A phenylalanine on a strand of the target, a bacterial DUF4279 domain-containing protein, marks the site addressed here, which also takes in acidic loops and a helix bearing a tryptophan. The binder is a helical minibinder of 94 residues.

Target sequence: MEQVTDEYVLAAYADGSDLHDVAPALREAFGHFLASGWSAGTHAVLVDSQFPPDPSFPDYLPQWDLGLSLGLDQAISSPERLGEVDSLVSFLRDLSRRTGREFVLFMCFRSHPELQEHLCFVGDNEIDLGWLRDAILRLAARARGA

Starting binder sequence: RPRFRAASGSPDPAARRAAVSVQQADLRAFLRRYFPPSTPEGRERRAEISDIKQRFEAASRRALDLLLAESDDDEEIERLLDEMADLLNELDDL

Backbone model:
């Protein structure tokens, strides 16, 4: 039974891979966020993955995924879970201010991280939270087959 | 020869959604080399990257809205996929 729990996640990664100067601050901040709890799903984890160089992009830095992977389940359809999304955005905006980095929000199945549904960049820009929450709910519903 | 092309042309909604996801993943992979130096040229390069990111996000958002609405406006979705590929090629040319 190999694909029983292909979890759909909300991901928030630092944008780019030039992260050496900020990675300790990012890990610490993400750790504090996770310690406060994420109740919209079950597998809320820190992602910190560095990849081999991509031969198709020999002049580019190797990919470095550093951020949050936040599981989504049936509870994502509830208004209380939408408040946690607002808190996530507020947290990322504060972290962006402190580190000078932008973050990307996207969704994917955990088993298919290459099939990302981009939501938005988070930095000093304005974010339409109404649109964002609606997009998350609708993507999660499609992932469940509804 | 442009490095990025839209993987469109399929009437299958799942294939079009996957094509949007591929463009988004390509943007993230490309931004892996975001190291403009702290010079006037480097600051100009950062501004150019930011502009492309904003235009890409606008196109990506419109495409997602159409796909989530199960729109039958296949021409608009295909145009947005082409626009996203063009933006990736702009970024690659910097």
């Amino acid at each position: 039974m190999e694909q029983v729990t292909d979890e759909y996640v909300l991901a928030a990664y630092a944008d780019g891979s030039d992260l050496h100067d900020v990675a300790p601050a990012l890990r610490e901040a993400f750790g504090h966020f996770l310690a406060s709890g994420w109740s919209a799903g079950t597998h809320a984890v820190l992602v910190d993955s560095q990849f081999p160089p991509d031969p198709s992009f020999p002049d580019y830095l190797p990919q470095w995924d550093l951020g949050l992977s936040l599981g989504l389940d049936q509870a994502i359809s509830s208004p209380e879970r939408l408040g946690e999304v607002d808190s996530l955005v507020s947290f990322l905006r504060d972290l962006s201010r402190r580190t000078g980095r932008e973050f990307v929000l996207f969704m994917c199945f955990r088993s298919h991280p290459e099939l990302q549904e981009h939501l938005c960049f988070v930095g000093d820009n304005e974010i339409d939270l109404g649109w964002l929450r609606d997009a998350i709910l609708r993507l999660a519903a499609r992932a469940r087959g509804a | 020869r442009p490095r990025f092309r839209a993987a469109s042309g399929s009437p299958d909604p799942a294939a079009r959604r996957a094509a949007v996801s591929v463009q988004q993943a390509d943007l993230r992979a490309f931004l892996r080399r975001y190291f403009p130096p702290s010079t006037p040229e480097g600051r100009e390069r950062r501004a150019e990257i930011s502009d492309i990111k904003q235009r890409f996000e606008a196109a990506s958002r419109r495409a997602l809205d159409l796909l989530l609405a199960e729109s039958d406006d296949d021409e608009e979705i295909e145009r947005l996929l082409d626009e996203m590929a063009d933006l990736l090629n702009e970024l690659d040319d910097l």

Every structure and effect described here is computed, and none is measured. Each trial alters the template, meaning the best design so far, and is compared with it.

Trial 1 makes the replacement K53F in binder helix 2, where the lysine forms salt bridges with target D15 and E102 and lies against that phenylalanine, F121. The prediction is a worse binder. F53 finds no lasting partner, and a new salt bridge from binder R46 to target D15 apparently cannot make up for the lost charge pairing.

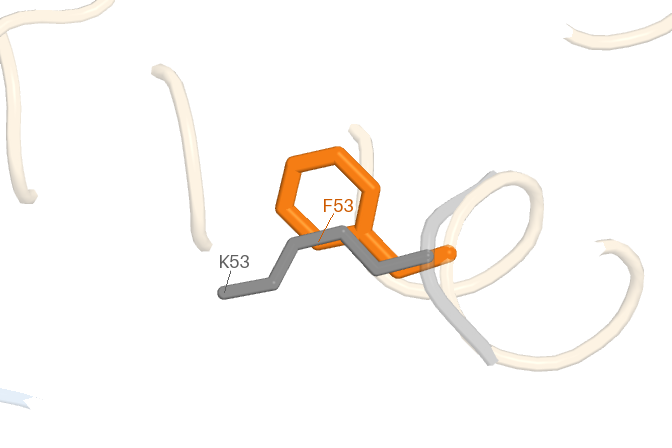
K53F, with the old binder overlaid on the new pose and no target residue near enough to draw; close-ups show old side chains in gray, new ones in orange and target residues in blue. Here and below, any dashes link polar atoms that lie close in one sampled model; the text goes by what most predictions agree on, which may be fewer bonds.

Trial 2 introduces R33D in the binder loop after helix 1, where the arginine rests on target Y60. Predicted binding is preserved. The aspartate also meets Y60, suggesting that this contact does not depend on a positive charge. The template is unchanged.

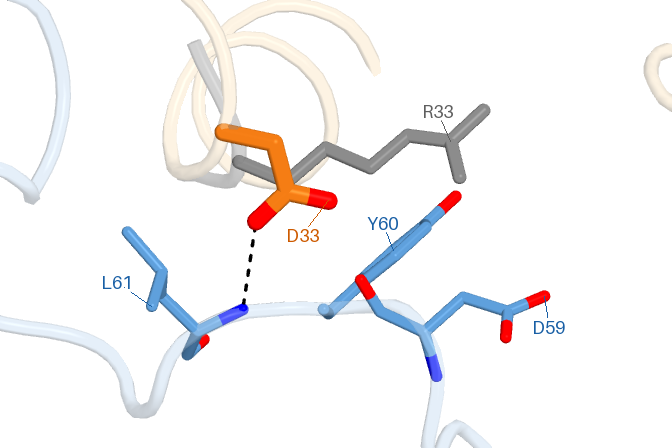
R33D with target D59, Y60 and L61.

Trial 3, K53L, puts leucine in place of the lysine that engages target D15, E102 and F121. In short, binding is expected to be worse. L53 holds none of these contacts, so a hydrophobic side chain seems a poor match for this acidic patch, even with F121 nearby.

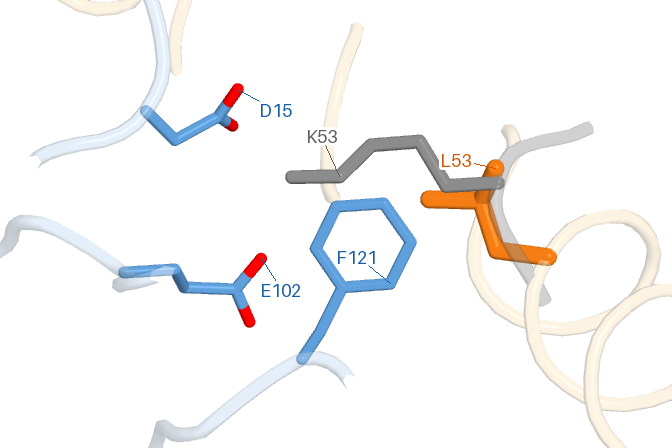
K53L with target D15, E102 and F121.

Trial 4 combines F35I and K53R. The binder's loop residue F35 lies against target D18 and L61, while K53 pairs with target D15 and E102. The result is a worse predicted binder. Both new side chains keep their predecessors' partners, so the contacts do not explain the decline, and neither replacement can be singled out.

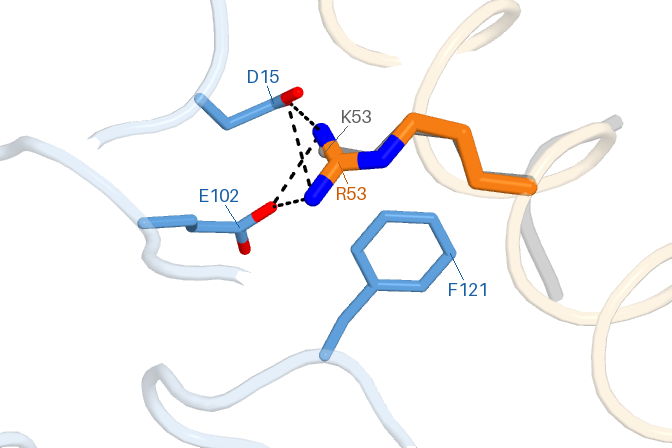
K53R with target D15, E102 and F121.

Trial 5, K53D, reverses the charge that faces target D15 and E102. Modelled binding is impaired. D53 makes no stable contact and the binder shifts on the target, plausibly because repulsion between carboxylates replaces attraction.

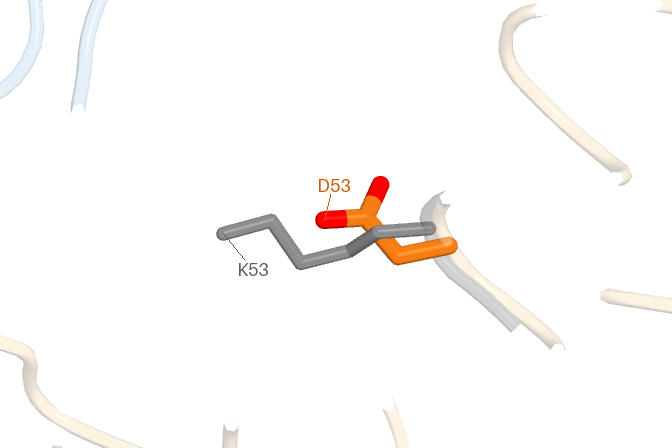
K53D, with the old binder overlaid on the new pose and no target residue near enough to draw.

Trial 6 places R61F in binder helix 2, where the arginine lies against target W131. The forecast is weaker binding. F61 touches target L119 as well as W131, but binder L64 loses W131, and contacts from helix 1 also lapse. The rigid ring may fit locally at its neighbours' expense.

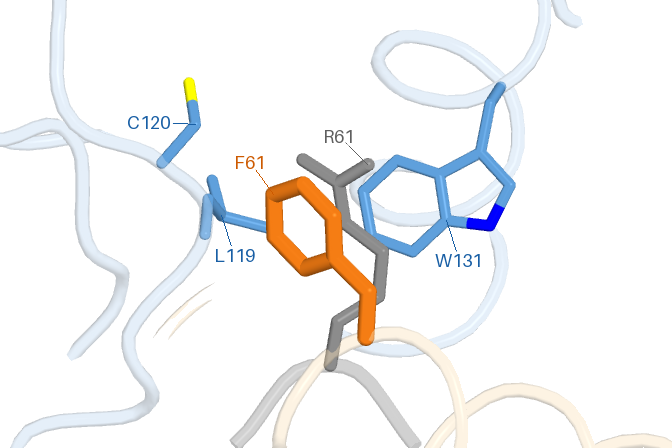
R61F with target L119, C120 and W131.

Trial 7 makes L27Y in binder helix 1, where the leucine sits against target F121. No change in binding is predicted. The tyrosine keeps that contact, suggesting room for either an aliphatic or an aromatic group, but it is not carried forward.

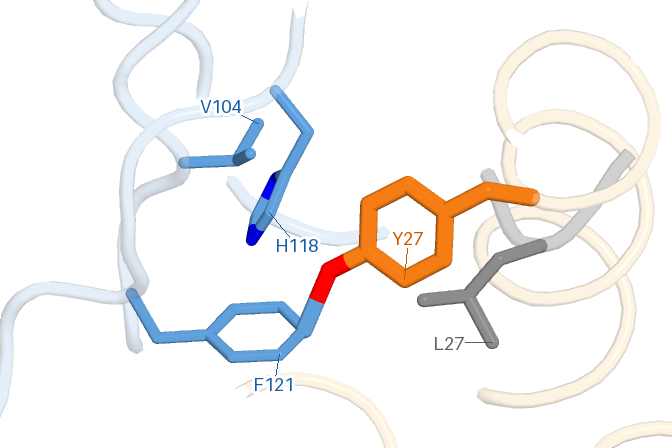
L27Y with target V104, H118 and F121.

Trial 8, L64V, shortens a helix 2 side chain that touches target W131 and L139. Computed binding is preserved, and the template stays. Valine has no steady hold on either residue, which implies that the leucine's hydrophobic contacts bring little net benefit.

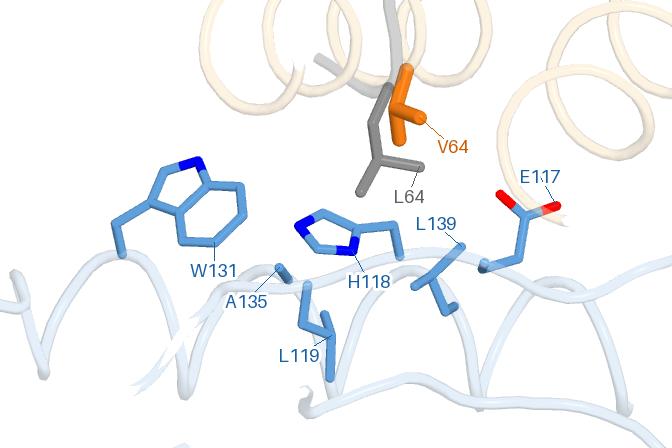
L64V with target residues including W131, A135 and L139.

Trial 9 pairs R3S with F30W. Binder R3, in the N-terminal loop, only grazes target F57 and Y60, while F30 in helix 1 rests on Y60. In short, binding is expected to stay about the same, and neither replacement is kept. Neither new residue contacts the target consistently, so the old contacts may contribute little, unless opposing effects cancel.

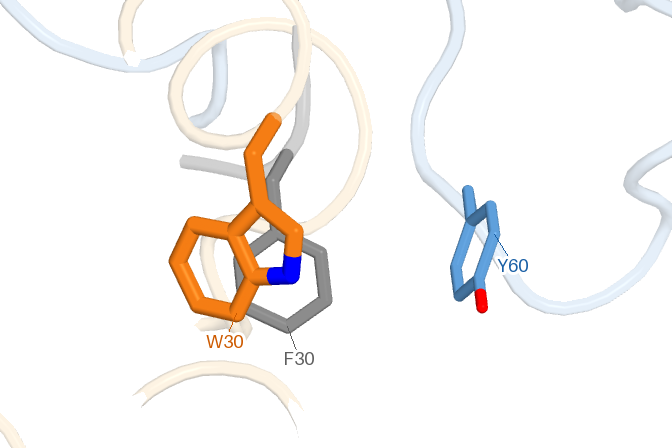
F30W with target Y60.

Trial 10, F30V, puts a small branched side chain in place of the ring that meets target Y60. The prediction is a far better binder, which becomes the template. V30 still touches Y60, binder R3 now lies against and hydrogen-bonds to that tyrosine, and binder R32 forms a backbone-to-backbone hydrogen bond with target L61. Valine probably lets the surrounding segments settle onto this target loop more closely than bulky phenylalanine or tryptophan allows.

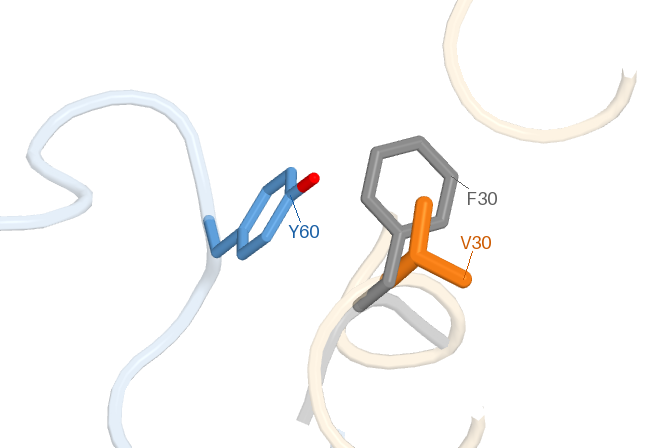
F30V with target Y60.

Trial 11 combines P2R and Q24N. Binder P2 has no regular target partner, whereas Q24 in helix 1 touches target E117 and H118 and hydrogen-bonds to the H118 backbone. Predicted binding is preserved, and the template stands. R2 remains unengaged, while the shorter N24 still touches H118 and bonds to the target Q116 backbone instead, perhaps an even exchange.

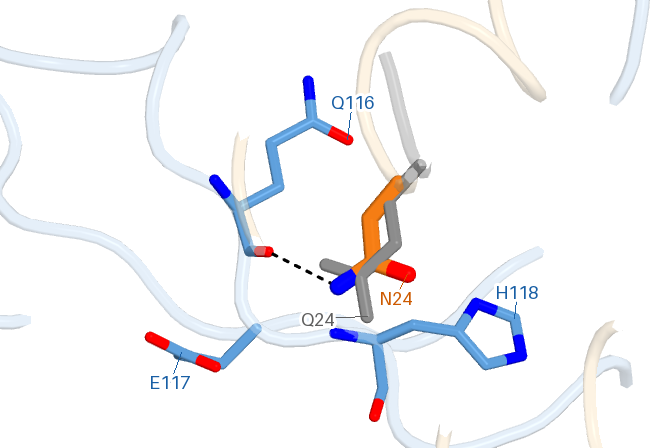
Q24N with target Q116, E117 and H118.

Trial 12, S21A, removes a hydroxyl from binder helix 1, where the serine hydrogen-bonds to the backbone of target Q116. The forecast is worse binding. Alanine only brushes Q116, and the missing hydrogen bond is the likely cost.

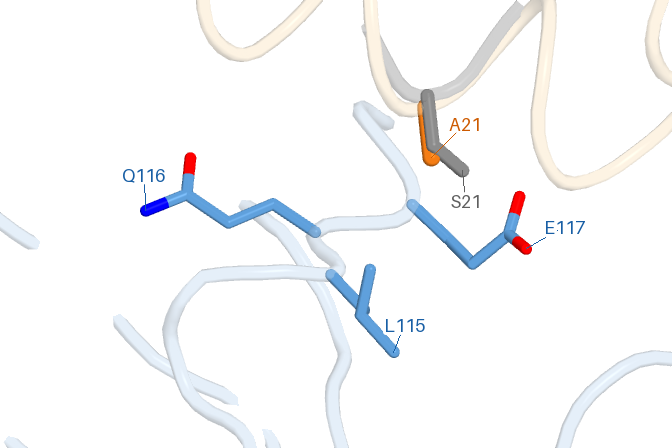
S21A with target L115, Q116 and E117.

Trial 13 joins L27A with F35I. In the template, L27 lies on target F121, and F35 touches target D18 and R101, with a backbone hydrogen bond to D18. A far worse binder is predicted. A27 no longer holds F121, and I35 retains only R101. Reduced packing at either position could be responsible, since neither replacement is tested alone.

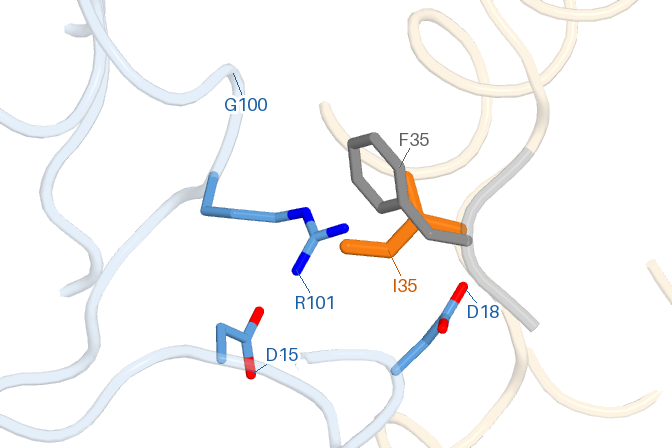
F35I with target D15, D18, G100 and R101.

Trial 14 combines S21A with L64N, replacing the serine bonded to the target Q116 backbone and the leucine against target W131 and L139. Modelled binding is improved, and both replacements enter the template. Neither new side chain has a persistent contact, but elsewhere binder A29 reaches target F57, binder S50 hydrogen-bonds to target E102, and binder Q54 meets target N125. Because S21A alone is unfavorable on the same template, the gain points to L64N, at least alongside A21. Asparagine may let helix 2 reseat, though simply releasing W131 and L139 is an unlikely explanation, as L64V does so without benefit.

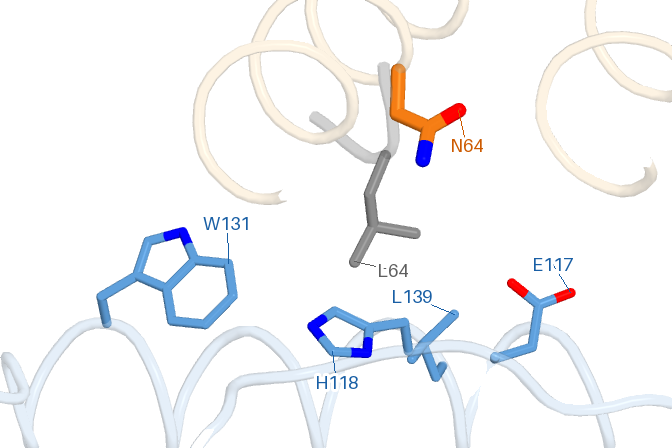
L64N with target E117, H118, W131 and L139.

Trial 15 makes E57Q in binder helix 2. The glutamate lies against target H118 and C120 and hydrogen-bonds to H118 and the F121 backbone. In short, binding is expected to be worse. Glutamine merely skims the target strand from H118 to F121, and binder R61 loses its bond to the target L119 backbone. A carboxylate, which accepts hydrogen bonds at both oxygens, probably suits this strand better than an amide.

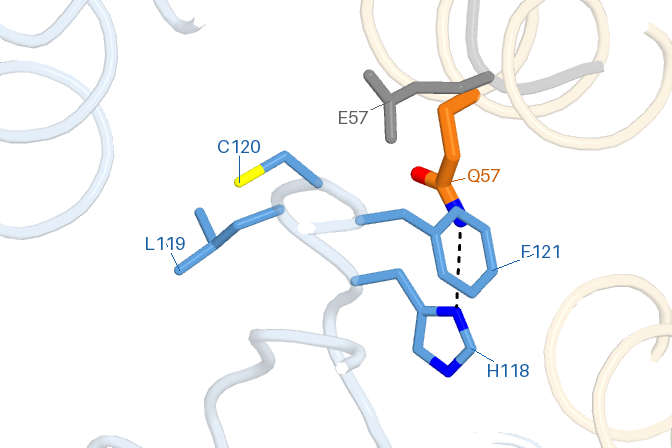
E57Q with target H118, L119, C120 and F121.

Trial 16 pairs R28Y with K53D. Binder R28 in helix 1 hydrogen-bonds to target Q116, and K53 still engages target D15, E102 and F121. The prediction is a far worse binder. The variant cannot be placed reliably on the target, so its contacts are unknown. Charge reversal at position 53 is already unfavorable alone and probably contributes, but the share due to R28Y is unresolved.

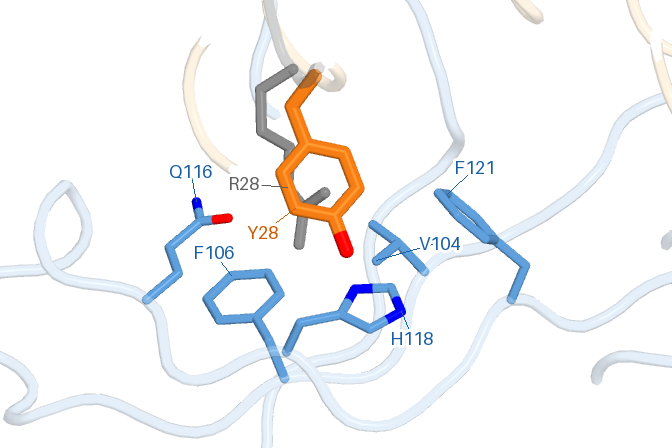
R28Y, with the variant overlaid on the earlier design's pose, beside target V104, F106, Q116, H118 and F121.

The best design overall is that of trial 14, carrying S21A, F30V and L64N. It is predicted to bind far better than the starting design, and its interface is modelled with confidence.

Final binder sequence: RPRFRAASGSPDPAARRAAVAVQQADLRAVLRRYFPPSTPEGRERRAEISDIKQRFEAASRRANDLLLAESDDDEEIERLLDEMADLLNELDDL

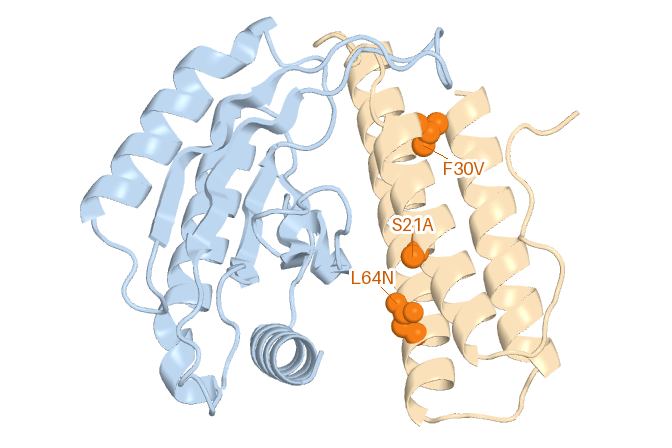
The whole final complex, with the target in pale blue, the binder in pale orange and side chains that differ from the start as orange spheres.

Against this target, the predictions favor a binder that surrounds F121 with both charged and hydrophobic groups. Binder position 53 is best served by lysine, paired with target D15 and E102, and position 57 by glutamate, bonded to target H118 and the F121 backbone. Binder L27 and L31 cover the F121 ring, with tyrosine tolerated at 27. Toward the target loops, the favored arrangement has a compact valine at binder position 30 against target Y60, supported by binder R3 and R32, and retains binder F35 against target D18 and R101. Near target W131, arginine is preferred to phenylalanine at binder position 61, while position 64 needs no hydrophobic contact and does well as asparagine alongside A21. The changes to avoid, by these predictions, are a hydrophobic or acidic residue at 53, glutamine at 57, trimming 27 and 35 together, and removing the serine hydroxyl at 21 on its own.